# Side-chain changes in a minibinder for a 2'-5' RNA ligase family protein

The target was a 2'-5' RNA ligase family protein from Balneolaceae.

Target sequence: MIMNQLYFIALIPPEPLKDQIQDIKLEVKEKFGSSHSLNAPPHITLLSPFRMDEEQEDQLDSLLEVFAQGFEPFEVQLKNFSTFPPRVVFIDVMKSTELQNLQQKLEDTARSRSEMFAYNYHEREYHPHVALAFKDLSKSNFYKAWDAFKDREFEEQFTADQLYLLKHDGEQWKVINNYNLS

Starting binder: MKIDIDEVIDAAENNPEKFRKNEKYFAKELKKYDKKAGEYLEIYIVDDSENSYYPLIDELYKLKKQ

The predicted pose of the binder on its target:
């Protein structure tokens, strides 16, 4: 079997917002024992993890460079905390026409290019978010975390002007390239 | 050896550390008994979001009832 590599595509908030979110992830680890979110930088997923033959990285770079040129930079608003019970606690991201369109077009591209993307997810309504705790959060710790976050206020925004390609190195997700919108 | 569907469900719902440590083993053994469920677990292993969890858990409960 050929060993494909693992990638995903995301927006990443700039500094200092990135550090602020990272500090929240560290709080989650300390108080609730969930550290899986620390395996990637703070991000808003656009295309969930997919497998691809590593030899196609140059072709993917070219595709994403052209794809990104089709979109103008836009504002992303982060507002308060929410959950996908009983597993995920996250910073909520306000939906916008620009974000919805970008995500849908990227997902359509991945599904239409099955020779490049092994992308096998069910079609579901896109709910943008910045995950803080997921996968290694026990059900009991989920409810404790949500009780701590449910009334906590958080409101920030940033300009999304780049797409980021991340690759898993066996331990962590690393940014391996970025692509300017327009 | 027969995989214990109840063990997989319990780990997925209640013990994420156990599930994470055993996920490759669970996927390998599950695929031997039900290709669809094993493939959903393989997707969940790579998915760092909730998108794949619910189809997986639904399929596991279907197997439990059979």
């Amino acid at each position: 079997m050929i060993m494909n590599q693992l990638y995903f595509i995301a927006l990443i908030p700039p500094e200092p917002l990135k550090d602020q979110i990272q500090d929240i992830k560290l709080e989650v680890k300390e108080k609730f024992g969930s550290s899986h979110s620390l395996n990637a930088p703070p991000h808003i997923t656009l295309l969930s993890p997919f497998r691809m033959d590593e030899e196609q990285e140059d072709q993917l770079d070219s595709l994403l460079e052209v794809f990104a040129q089709g979109f103008e930079p836009f504002e992303v608003q982060l507002k308060n905390f929410s959950t996908f019970p009983p597993r995920v606690v996250f910073i909520d991201v306000m939906k916008s026409t620009e974000l919805q369109n970008l995500q849908q077009k990227l997902e359509d591209t991945a599904r239409s290019r099955s020779e490049m993307f092994a992308y096998n997810y069910h079609e579901r309504e896109y709910h943008p978010h910045v995950a803080l705790a997921f996968k290694d959060l026990s059900k009991s710790n989920f409810y404790k975390a949500w009780d701590a976050f449910k009334d906590r206020e958080f409101e920030e925004q940033f300009t999304a002007d780049q797409l980021y390609l991340l690759k898993h190195d066996g331990e962590q997700w690393k940014v391996i390239n970025n692509y300017n919108l327009s | 050896m027969k995989i214990d569907i109840d063990e997989v469900i319990d780990a997925a719902e209640n013990n994420p550390e156990k599930f994470r440590k055993n996920e490759k083993y669970f996927a390998k053994e599950l695929k031997k008994y039900d290709k669809k469920a094993g493939e959903y677990l393989e997707i969940y292993i790579v998915d760092d979001s909730e998108n794949s969890y619910y189809p997986l858990i639904d399929e596991l409960y279907k197997l439990k009832k059979q």

All structures and outcomes below were predicted by a model, and none was confirmed by experiment.

## E50R

E50R left the modelled likelihood of binding about the same. In the parent (the best design so far), E50 of binder helix 4 lay against target F84 and V88. The model could not place the arginine variant reliably, so the tolerance of this charge reversal went unexplained. The parent was kept.

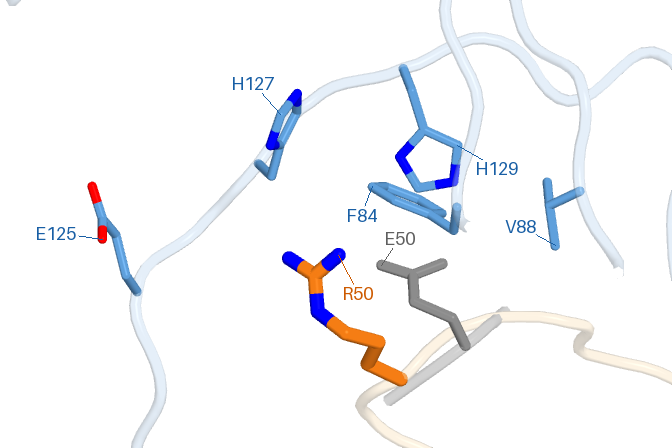
E50R near target F84, V88 and H129, with the old side chain gray, the new one orange and target residues blue. These views use one predicted model apiece and draw its polar contacts as dashes; the text counts only contacts that most of the models share.

## V46F

By the model, V46F was about as likely to bind as the parent, which was retained. V46, in helix 3, rested on target L6. The larger phenylalanine only grazed target L6, R51, K135, H168 and W173, suggesting that its bulk found no snug fit.

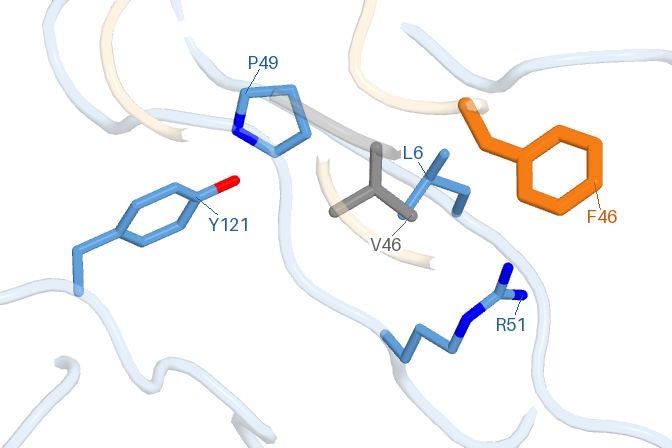
V46F with target L6, P49, R51 and Y121.

## Y53N

Y53N made binding less likely in the model and was dropped. Y53, in helix 4, lay against target R87, and an aromatic ring is a good partner for arginine's flat, charged end. Losing the ring may have been the cost, although the variant's pose was uncertain.

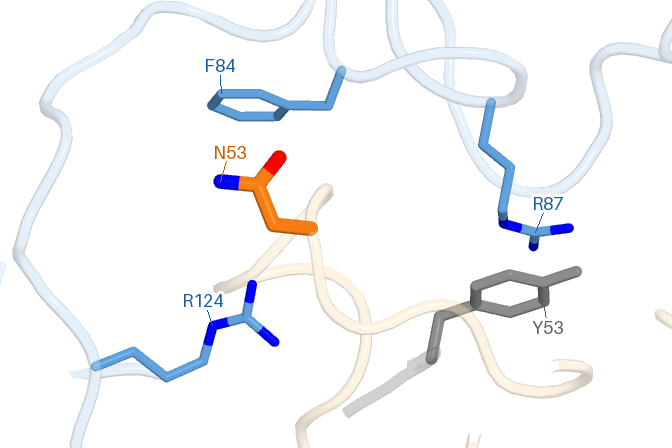
Y53N laid onto the parent's pose, with target F84, R87 and R124.

## A12L

A12L made no appreciable difference to the predicted chance of binding and was not adopted. Alanine and leucine at this helix 1 position both hydrogen-bonded to target R87 through the backbone, an interaction that needs no particular side chain.

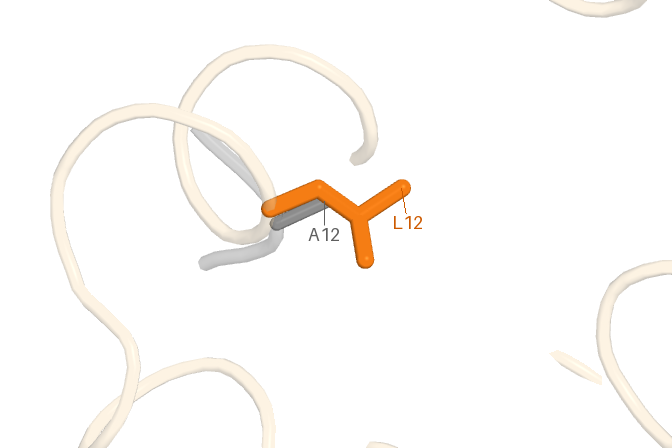
A12L, with no target residue close enough to be drawn.

## Y54M

The model judged Y54M roughly as likely to bind as the parent, so tyrosine stayed. Y54, in helix 4, packed against target R124, whereas methionine only brushed it. Close packing there appeared to contribute little.

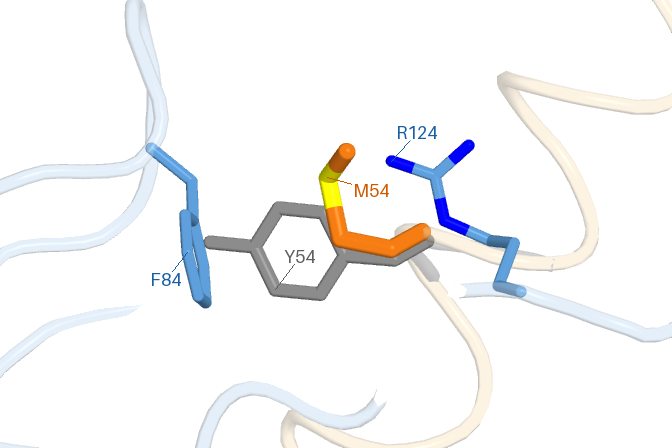
Y54M with target F84 and R124, the old binder laid onto the new pose.

## V46P

V46P was less likely to bind, by the model, and was discarded. Valine had contacted target L6, but the proline variant had no dependable pose. Since phenylalanine was tolerated, the likely problem was the backbone: proline lacks an amide hydrogen and can distort a helix.

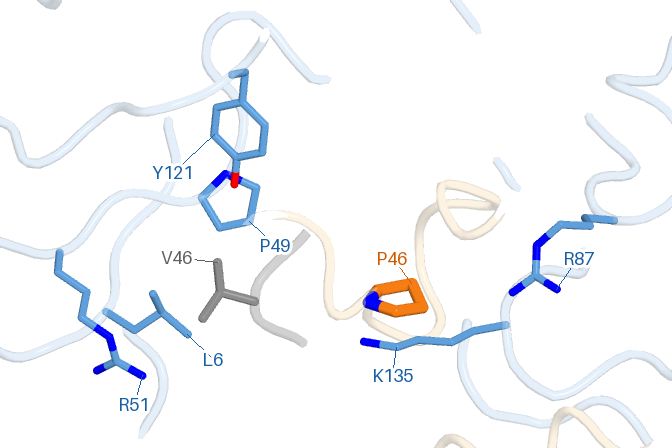
V46P laid onto the parent's pose, with target residues including L6, P49 and R51.

## I43W

With I43W, the modelled prospect of binding hardly moved, and the parent stood. I43, in helix 3, packed against target Y121. The variant's placement was too uncertain to show whether the much larger tryptophan preserved that contact.

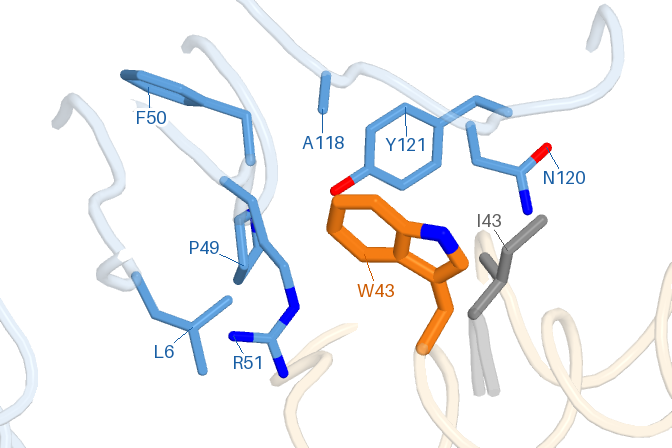
I43W with target residues including L6, N120 and Y121.

## S49D

S49D was more likely to bind, by the model, and became the parent. S49, in the loop between helices 3 and 4, had only skimmed target S48. Aspartate lightly touched target T45, S48, H129 and F134, a mostly polar patch that could suit a short carboxylate.

Contacts also shifted elsewhere. Binder N14 gained a hydrogen bond to target K139, I43 met target L6, and Y44 met target F134. Binder V46, D48 and P55 lost their packing on target L6, F134 and H122, respectively. The benefit may have come partly from this resettling.

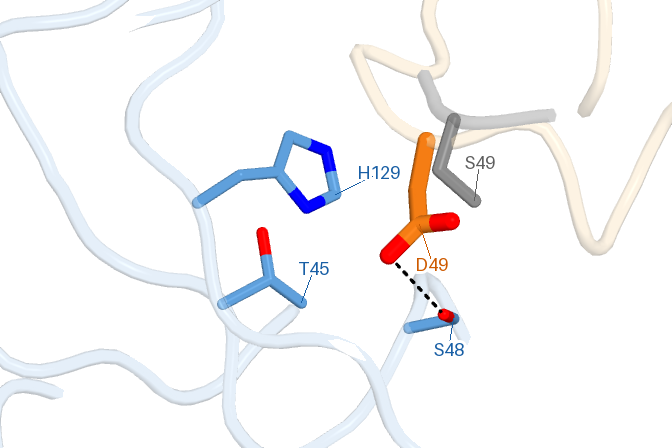
S49D with target T45, S48 and H129.

## D49I

D49I made binding far less likely in the model and was rejected. Aspartate's light contacts gave way to a complex that could not be modelled with confidence. A branched hydrocarbon cannot hydrogen-bond and was probably a poor match for target T45, S48 and H129.

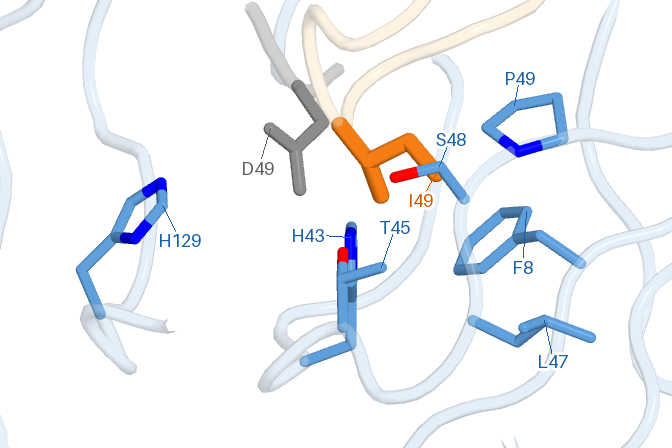
D49I laid onto the parent's pose, with target residues including T45, S48 and H129.

## D49Q

The model rated D49Q less likely to bind, and aspartate was retained. Glutamine made firmer contacts, hydrogen-bonding to target T45 and packing against T45 and H129. However, the contacts that binder N14, I43 and Y44 had gained with S49D disappeared, while those of V46 and D48 returned. Polarity alone was evidently insufficient; aspartate's charge or shorter reach may have mattered.

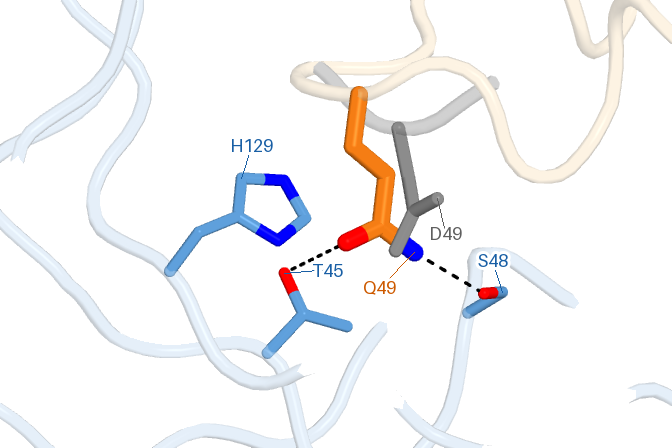
D49Q with target T45, S48 and H129.

## A12E

A12E was far less likely to bind, according to the model, and was abandoned. Alanine's backbone had bonded to target R87, but no trustworthy pose emerged with glutamate. Leucine had been tolerated, which pointed to charge more than size. The contacts did not explain why an acid should fare so poorly near an arginine.

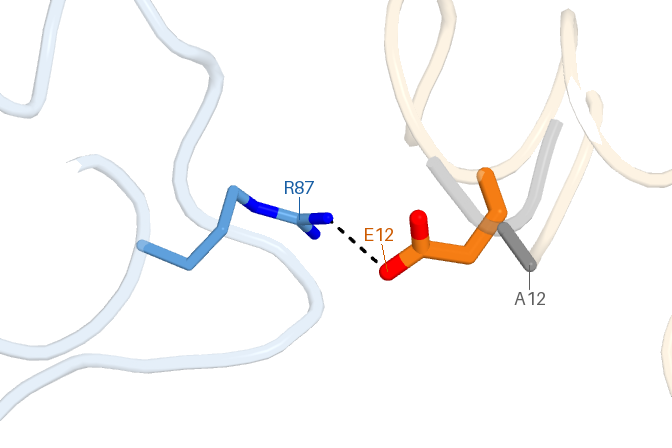
A12E with target R87.

## E50D

E50D lowered the modelled likelihood of binding and was not kept. In this parent, E50 packed against target F84 and F134. Aspartate left F84, contacted target V88 and F134, and hydrogen-bonded to target H129. Among other shifts, binder Y44 lost target F134 and V46 lost target W173. Given the earlier tolerance of arginine, length may have mattered more than charge here.

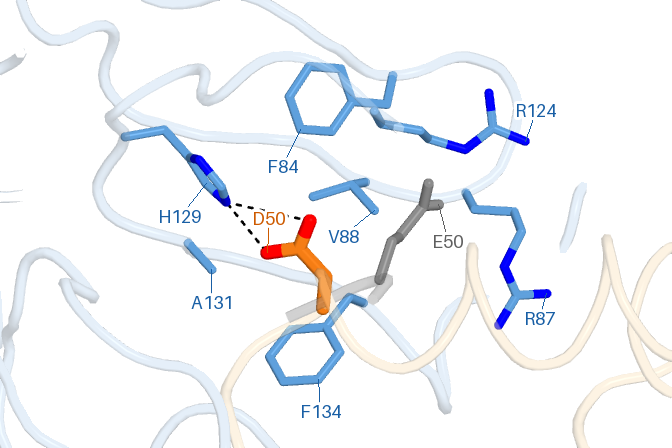
E50D with target residues including F84, V88, H129 and F134.

## Y54W

Binding was less likely with Y54W, by the model, so the parent remained. Tryptophan packed against target R124 as tyrosine had. Binder D48 and P55 gained contacts with target H36 and Y121, but binder D47 lost its backbone hydrogen bonds to target H36 and K135. The larger ring may have nudged the binder out of position.

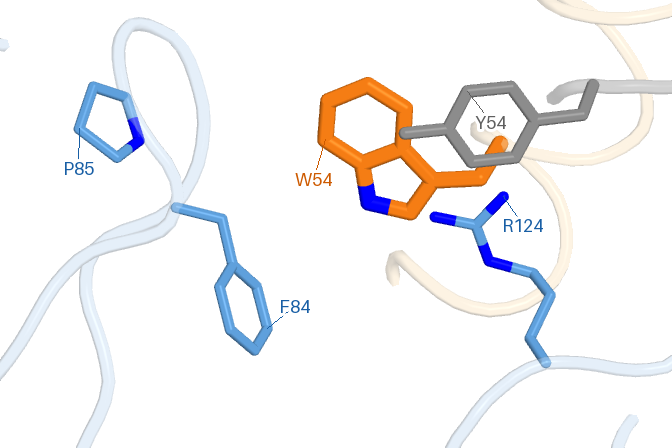
Y54W with target F84, P85 and R124.

## Y53W

Y53W raised the modelled likelihood of binding and was carried forward. Tryptophan kept tyrosine's contact with target R87, while binder Y40 and P55 gained packing on target N120 and Y121. Together with the asparagine result, this suggested that R87 favored a broad aromatic face.

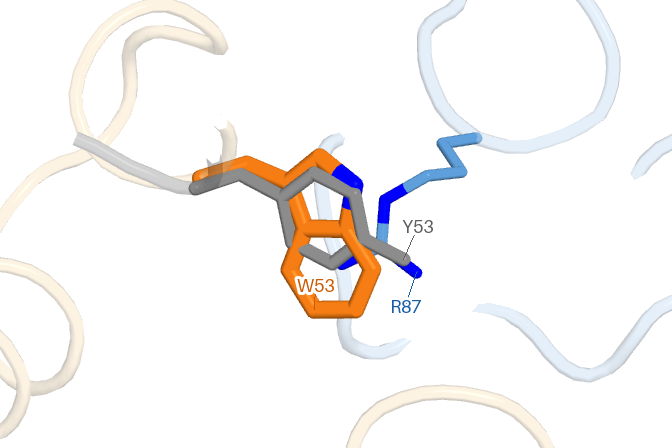
Y53W with target R87.

## D47S

D47S was far more likely to bind, by the model, and became the new parent. In the binder loop, D47 had packed against target P49 and made backbone hydrogen bonds to target H36 and K135. Serine kept only the H36 bond, but neighboring binder D48 now hydrogen-bonded to target S37 and packed against S37 and H43. Hydrogen bonds from binder A12 and Y44 to target R87, and from binder D49 to target T45, were lost.

Removing one charge from the run of D47, D48, D49 and E50 may have eased repulsion within the loop and let D48 settle against the target.

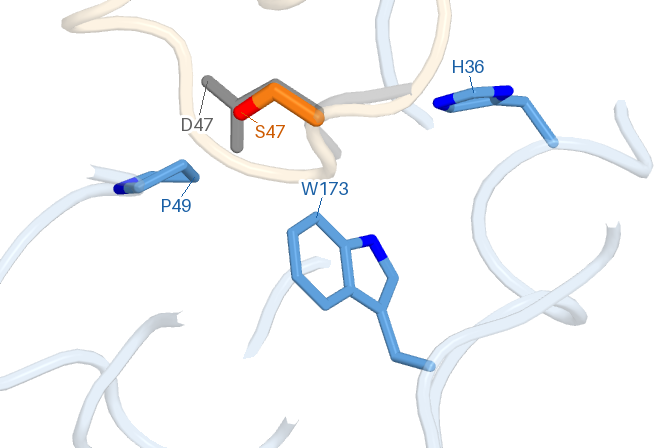
D47S with target H36, P49 and W173.

## I45A

The model found I45A less likely to bind, and isoleucine stayed. Both residues at this helix 3 position bonded to target K135 through the backbone. The variant gained hydrogen bonds from binder A12 and Y44 to target R87 and from S47 to target K135. It lost binder W53's packing on R87 and binder E39's backbone bond to target R51. Isoleucine's bulk may have supported the pose indirectly.

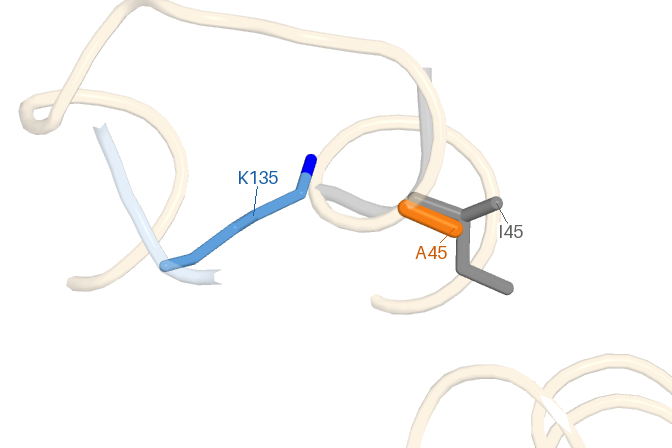
I45A with target K135.

## P16V

P16V left binding about as likely as before in the model and was not taken up. P16, in helix 2, lay against target D136 and L137. Valine, also compact and nonpolar, kept both contacts and added target S138 without evident benefit.

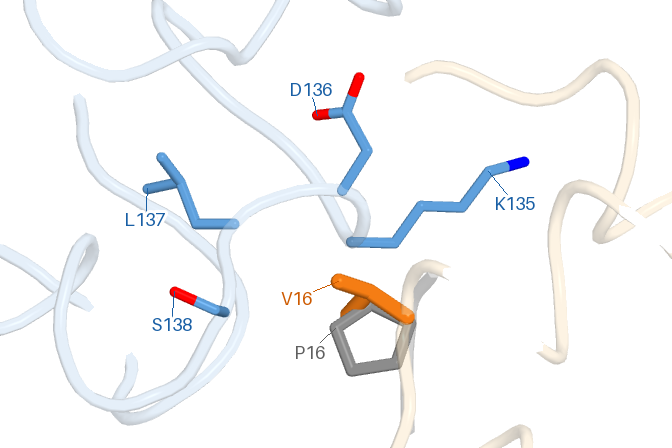
P16V with target K135, D136, L137 and S138.

## E39D

By the model, E39D neither raised nor lowered the chance of binding appreciably, and the parent was kept. E39, in helix 3, packed against target R51 and made a backbone hydrogen bond to it. Aspartate kept the packing but replaced that bond with a salt bridge, apparently an even exchange.

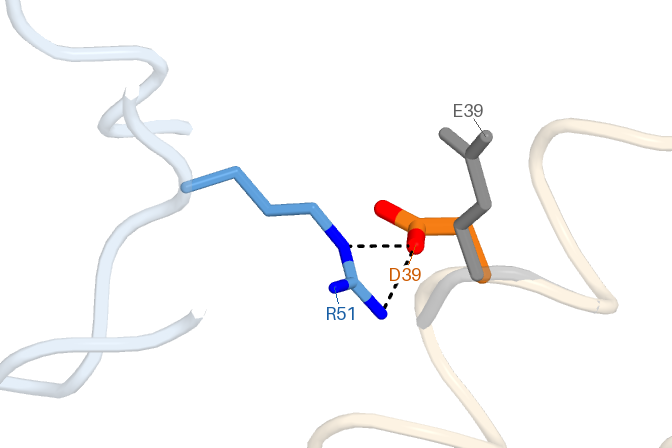
E39D with target R51.

## The resulting design and the target's preferences

The best design combined S49D, Y53W and D47S. By the model, it was far more likely to bind than the starting binder, and its interface was predicted with confidence.

Final binder: MKIDIDEVIDAAENNPEKFRKNEKYFAKELKKYDKKAGEYLEIYIVSDDENSWYPLIDELYKLKKQ

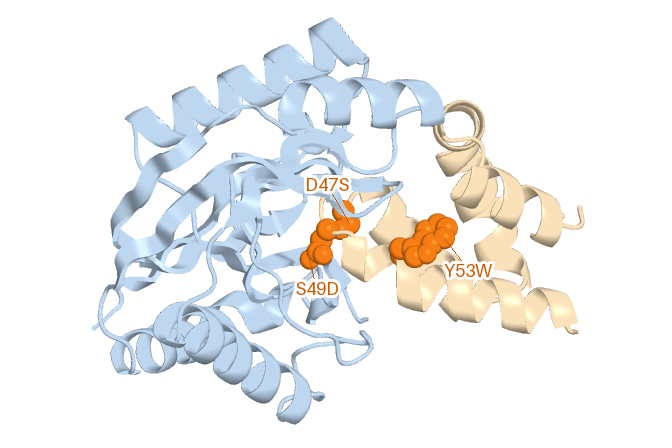
The final complex, with the target pale blue, the binder pale orange and the side chains that differ from the start as orange spheres.

The predictions favored a binder anchored by helix 3, the following loop and helix 4. In helix 3, binder E39 and E42 engaged target R51, I43 packed against target L6, and V46 against target H168 and W173. The backbones of binder Y44 and I45 bonded to target K135. Isoleucine was preferred to alanine at position 45, and proline was disfavored at 46.

The loop was where the largest predicted gain arose. It favored serine over aspartate at binder position 47, with D48 reaching target S37 and H43. At position 49 it favored aspartate, which finally hydrogen-bonded to target S48, over serine, glutamine and especially isoleucine.

In helix 4, the predictions favored a long side chain at binder position 50, beside target F84, V88 and F134, and a large aromatic at 53, against target R87. The changes to avoid were shortening E50 to aspartate, removing the ring at 53, enlarging Y54 to tryptophan beside target R124 and, in helix 1, placing glutamate at 12.